# Tracing mutations in a minibinder against a DUF6922 protein

The starting design was an 89-residue helical minibinder, modelled against a DUF6922 domain-containing protein from Bacteroidota.

Target sequence: MQHDSGILSQFSKHLFWDIDTFELDINVHAKFIISKVIQYGNYTDWKLLVKCYGINLIVKNAQKIRELDKRTASFLAIIGEVPKASFLCYSTKPSTPKHWGF

Starting design: MSKEEIIERAEALIEEAEADIEELKNGGGDPFFVFKNYLALFSDFVGPAVLRALYKKLLKTSANPDEIIELIEELVEELKEELEERKKQ

Backbone model:
């Protein structure tokens, strides 16, 4: 039996290539969904993600992603009003922020 | 980092952003990706309040590429204005 995937089916299909969307639950798999969309989602995917979870929850999950692209983290830091240093990807060696200086 | 190095970095970023804007106008690339990229890269030069104001404008647009491109152009103008001010000092 298909779980509720109405809103999940609106996301770009390439985001969930390794799992059937009817097996995803918006509440149970929030970390997975947020991770995929912030890394690979287009503008429509992003707007839908914000509607589903809000900026604060998105940022909270993104802060924990060790291998998150630093540009994505910096974007989220700006809109979420949190320090770049609060993202694990900034505190994990050997990555040094290229735009540190201001 | 010296003032000259800061100016060189900002000038290089402006050139890259203008090239990406031209590509977007020719139908290539993803306007949202370009917006996110330069909002992040320009944060070393432009104050966060200005950047957040541009993001708020983005949220009011449709998914129309032309509207997003206009915001990227506005972002570039903000950096150009900041750079000109620093050159006068």
């Amino acid at each position: 039996m298909q779980h509720d995937s109405g809103i999940l089916s609106q996301f770009s299909k390439h985001l969930f290539w390794d799992i059937d969307t009817f097996e995803l639950d918006i509440n149970v798999h929030a970390k997975f969904i947020i991770s995929k969309v912030i890394q690979y989602g287009n503008y429509t995917d992003w707007k839908l993600l914000v509607k589903c979870y809000g900026i604060n929850l998105i940022v909270k999950n993104a802060q924990k992603i060790r291998e998150l692209d630093k540009r994505t983290a910096s974007f989220l830091a700006i809109i979420g009003e949190v320090p770049k240093a609060s993202f694990l990807c900034y505190s994990t060696k050997p990555s040094t922020p290229k735009h540190w200086g201001f | 980092m010296s003032k000259e190095e800061i100016i060189e970095r900002a000038e290089a970023l402006i050139e890259e952003a203008e090239a990406d804007i031209e590509e977007l106008k020719n139908g290539g690339g993803d306007p949202f990706f370009v917006f996110k990229n330069y909002l992040a890269l320009f944060s070393d030069f432009v104050g966060p309040a200005v950047l957040r104001a541009l993001y708020k404008k983005l949220l009011k647009t449709s998914a129309n590429p032309d509207e997003i491109i206009e915001l990227i152009e506005e972002l570039v103008e903000e950096l150009k204005e900041e750079l000109e001010e620093r050159k006068k000092q």

The binder sat mainly on its second and third helices. From helix 2, F32 lay against target N42, Y43 and W46, while K36 and L39 met target F75, and D44 formed a salt bridge with target K84. From helix 3, L51, R52 and Y55 covered the target's hydrophobic F75, I78 and I79, and L58 rested on target Y43.

All structures and binding effects here are computed estimates, not measurements. Each variant was made from the incumbent, the best design up to that point.

## 1. A40G

A40G gave a better predicted binder than the start and became the incumbent. In helix 2, alanine had packed against target R71 and S74, whereas glycine only grazed those residues and F75. Binder K36 gained a hydrogen bond to the backbone of target I38, binder N37 traded its hydrogen bond to target R71 for packing, and binder T61 lost its bond to target Y43. Glycine usually destabilizes a helix, but removing the methyl group may have let this one settle more comfortably against the target.

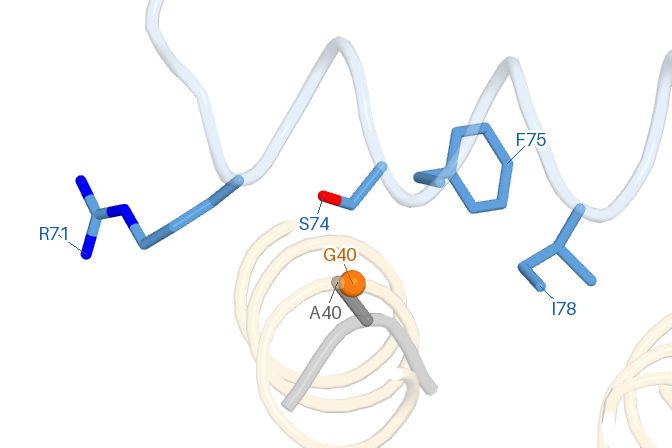
A40G, with the old side chain in gray, the new residue in orange and target R71, S74, F75 and I78 in blue. The close-ups each come from a single predicted structure, whose polar contacts are dashed; some don't hold up in repeat predictions, and the text doesn't count them.

## 2. R9Y

R9Y ranked level with the incumbent and was not kept. Neither arginine nor tyrosine made a lasting target contact from this helix 1 position, which probably explains the indifference.

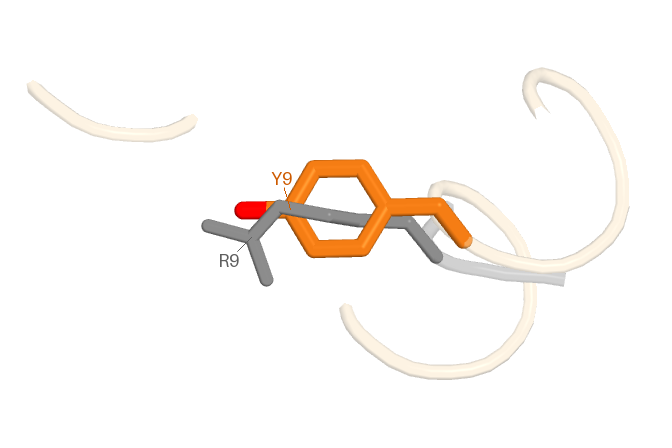
R9Y, with no target residue near enough to draw.

## 3. G40Y

With G40Y, the design came out far behind. Glycine had only brushed target R71, S74 and F75, and with tyrosine the binder could no longer be placed reliably. Together with the gain from removing alanine, this suggests there was very little room for a side chain.

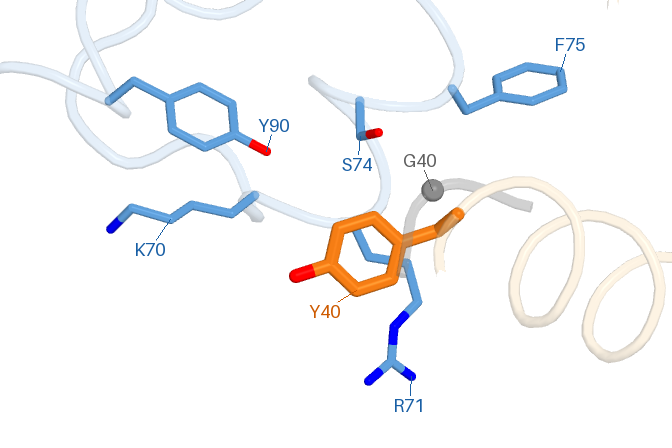
G40Y among target K70, R71, S74, F75 and Y90.

## 4. F32L

F32L was far inferior by the score. The helix 2 phenylalanine had lain against target N42, Y43 and W46, and the leucine variant had no dependable binding arrangement. Leucine is also hydrophobic, so the missing ingredient was probably the broad, flat ring beside the target's aromatic residues.

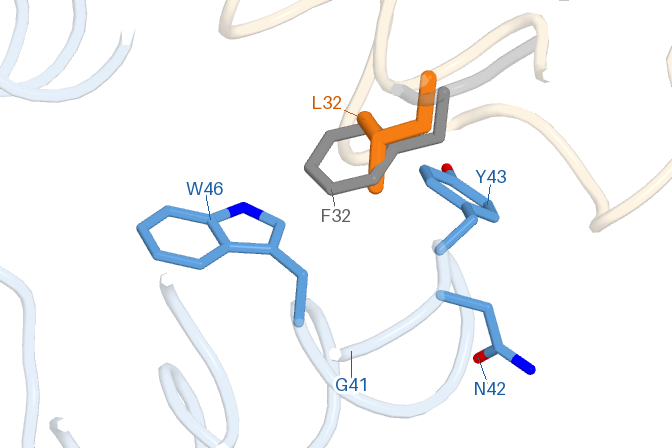
F32L beside target G41, N42, Y43 and W46.

## 5. L39V

L39V left the ranking about where it was, so the incumbent stayed. In helix 2, leucine had touched target F75 and I78, while the shorter valine reached only F75. Binder Y55 gained packing against target W46, which may have offset the loss.

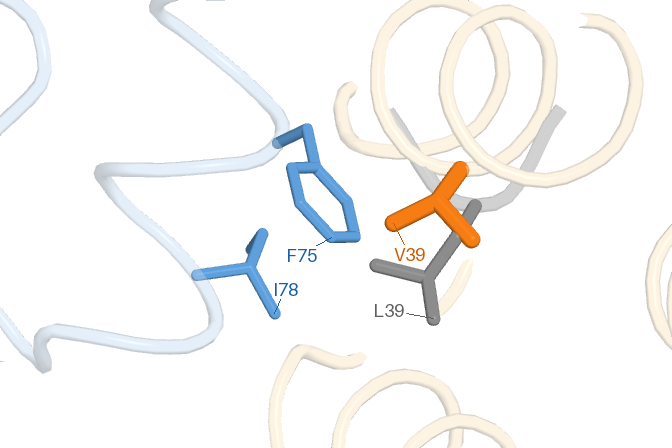
L39V facing target F75 and I78.

## 6. F33Q

F33Q came out ahead and joined A40G in the incumbent. This helix 2 phenylalanine had scarcely touched target Q39. Glutamine hydrogen-bonded to the backbone of target I38 and G41 and packed against target Y40. Nearby, binder D30 gained packing with target N42, binder F32 reached target F75, and binder K36 added a hydrogen bond to target T72. An amide can pair with exposed backbone groups as a phenyl ring cannot, which plausibly drew this whole region into a closer fit.

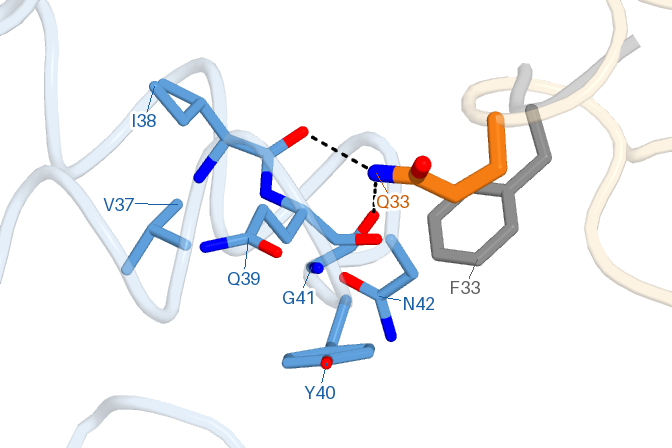
F33Q alongside the target stretch from V37 to N42.

## 7. L58V

L58V ranked worse than the new incumbent. Like leucine, valine in helix 3 packed against target Y43 and bonded to it through the binder backbone. The losses were elsewhere: binder F32 left target F75, and binder Q33 lost its bond to target I38 and its packing against target Y40, although binder A63 gained contact with target Y43. A shorter, β-branched side chain may have shifted how the binder sat.

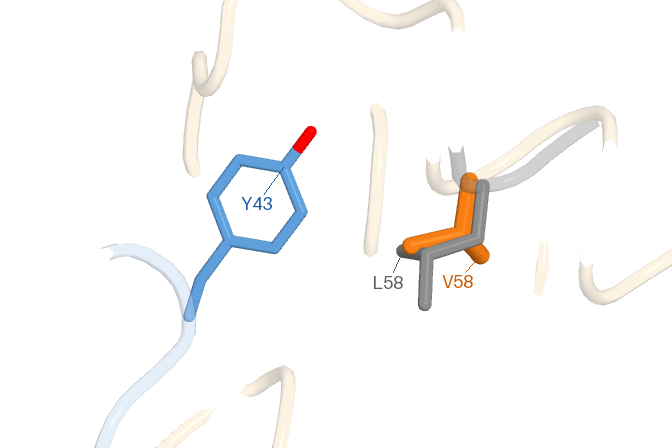
L58V next to target Y43.

## 8. F32V

F32V made a much poorer predicted binder. Phenylalanine had been touching target N42, Y43, W46 and F75, and with valine the binder's placement became uncertain. As with leucine, a smaller aliphatic group apparently could not stand in for the ring.

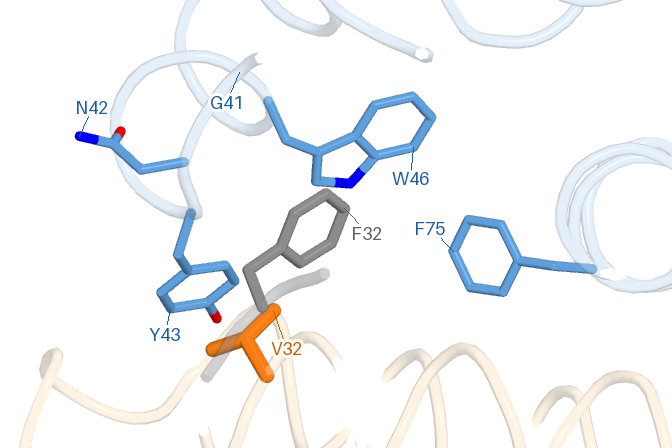
F32V with target G41, N42, Y43, W46 and F75.

## 9. L39V

L39V, now made alongside F33Q, roughly tied with the incumbent and was not adopted. Valine kept target F75 and gave up target I78, this time with no gain elsewhere. That particular contact with I78 therefore seemed dispensable.

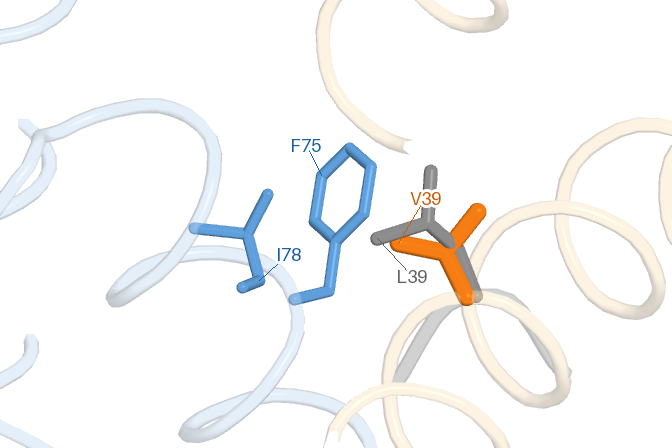
L39V near target F75 and I78.

## 10. K36H

By the score, K36H was inferior to the incumbent. Histidine preserved this helix 2 position's hydrogen bond to target T72 and its packing against T72 and F75. It did not reproduce lysine's bond to the backbone of target I38, and binder Q33 lost its bond there too. Lysine's length and flexibility probably allowed it to span both parts of the target.

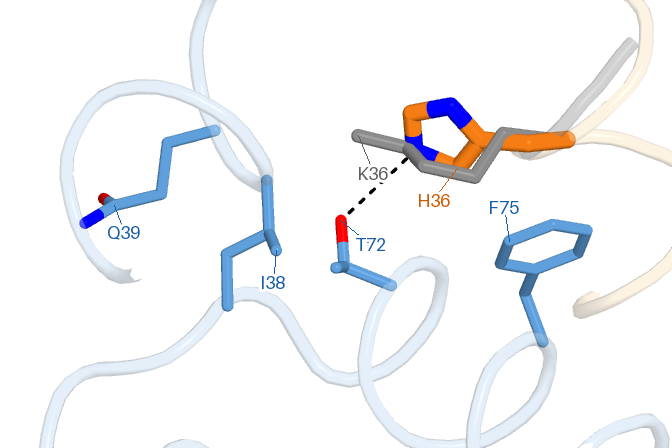
K36H amid target I38, Q39, T72 and F75.

## 11. L58N

L58N fell far behind in the prediction. Asparagine retained leucine's packing and backbone hydrogen bond with target Y43, but binder Q33 lost its bond to target I38 and binder K36 its packing against target T72. These changes hardly explain so large a drop. Given the valine result, the tyrosine ring may favor a full-sized nonpolar partner, and asparagine is both polar and a weak helix former.

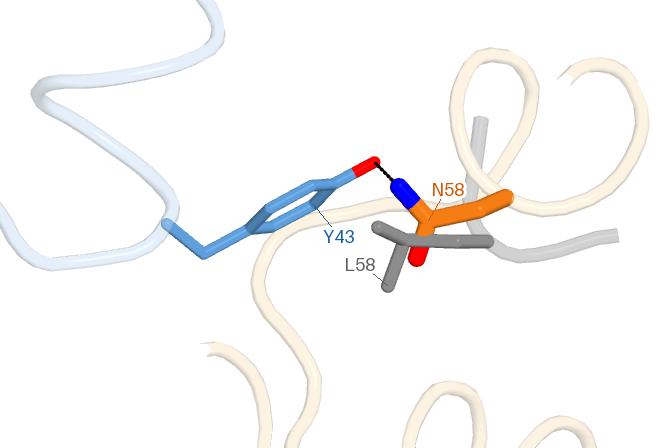
L58N beside target Y43.

## 12. F32E

F32E ranked far worse. No trustworthy arrangement of the complex emerged once the ring against target N42, Y43, W46 and F75 was gone. Glutamate probably added the cost of burying a charge to the loss of aromatic packing.

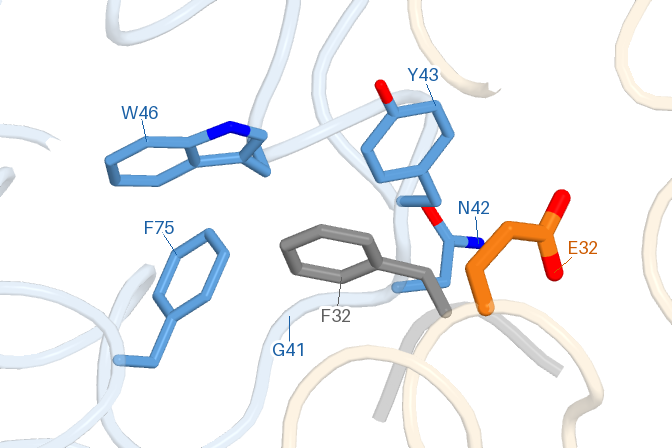
F32E among target G41, N42, Y43, W46 and F75.

## 13. F32Y

F32Y was a poorer predicted binder than the incumbent. Tyrosine held on to target N42, Y43 and W46 but not F75. Binder D30 also lost target N42, and binder Q33 lost its bond to target I38 and its packing against target Y40. Keeping a ring likely made this milder than the other mutations here, while the added hydroxyl may have disturbed a snug fit.

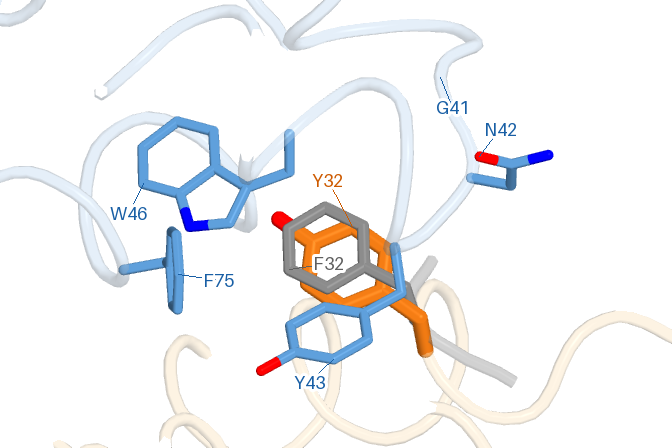
F32Y near target G41, N42, Y43, W46 and F75.

## 14. L39Y

L39Y came out about even, and the incumbent was retained. Tyrosine covered target F75 and I78 as leucine had and extended to I79, while binder Q33 lost its bond to target I38. The position seemed to accept smaller or larger side chains that still met target F75.

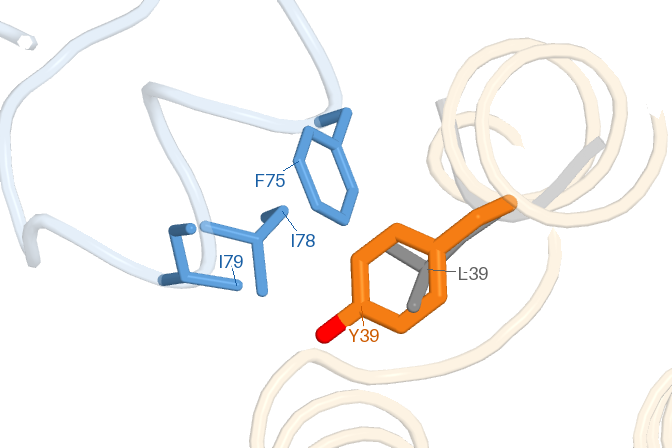
L39Y facing target F75, I78 and I79.

## 15. S62A

S62A made no appreciable difference to the ranking and was not carried forward. Serine and alanine alike only skimmed target Y43 from a binder loop, so the hydroxyl probably mattered little. Binder L59 gained packing against target Y43, while binder F32 lost it against target F75.

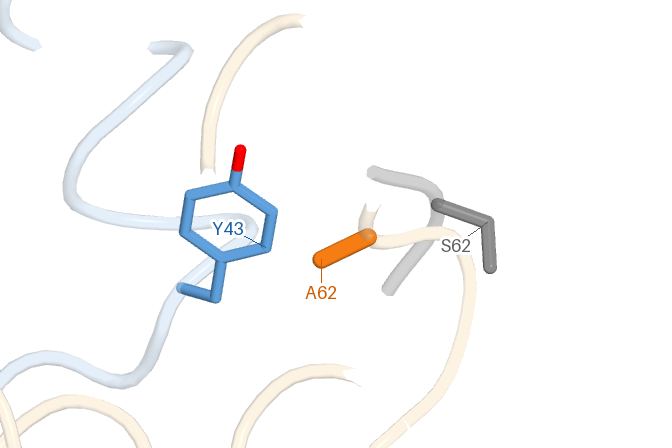
S62A near target Y43.

## 16. L51R

L51R proved far inferior by the score. In helix 3, arginine packed against target I78 as leucine had, but binder L39 and S43 both lost that contact. Binder Q33 also lost its bond to target I38, although the backbone of binder G40 gained one to target S74. A long, charged side chain probably disrupted the hydrophobic cluster around target I78.

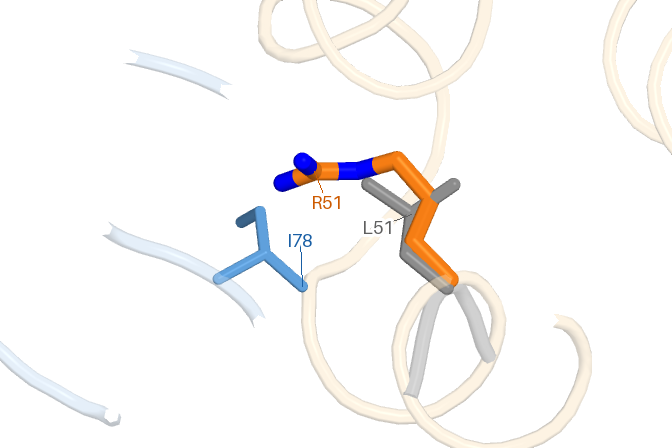
L51R next to target I78.

## The final design

The best design overall was A40G/F33Q, which ranked far better than the start and had a confidently predicted interface.

Final sequence: MSKEEIIERAEALIEEAEADIEELKNGGGDPFQVFKNYLGLFSDFVGPAVLRALYKKLLKTSANPDEIIELIEELVEELKEELEERKKQ

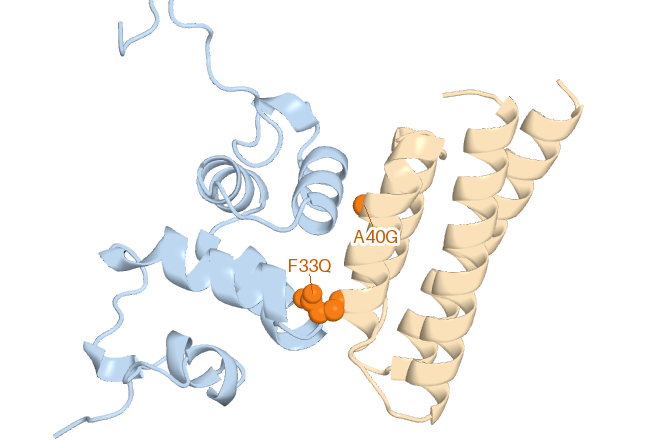
The whole final complex, with the target in pale blue, the binder in pale orange and the changes A40G/F33Q as orange spheres.

## What this target wants from a binder

The predictions favor phenylalanine at binder position 32, against target N42, Y43, W46 and F75, and leucines at 51 and 58, against target I78 and Y43 respectively. They also favor polar side chains that reach the target backbone around I38, namely glutamine at binder position 33 and lysine at 36, along with glycine at 40, where helix 2 passes target R71 and S74. Binder D44, R52 and Y55 supplied a salt bridge, hydrogen bonds and packing in both the starting and final designs, but were never mutated, so their importance is untested.

Binder positions 9, 39 and 62 tolerated the mutations tried. The predictions argue against bulk at binder position 40, arginine at 51, histidine at 36, a shorter or polar residue at 58, and every replacement tried at 32, especially those without a ring.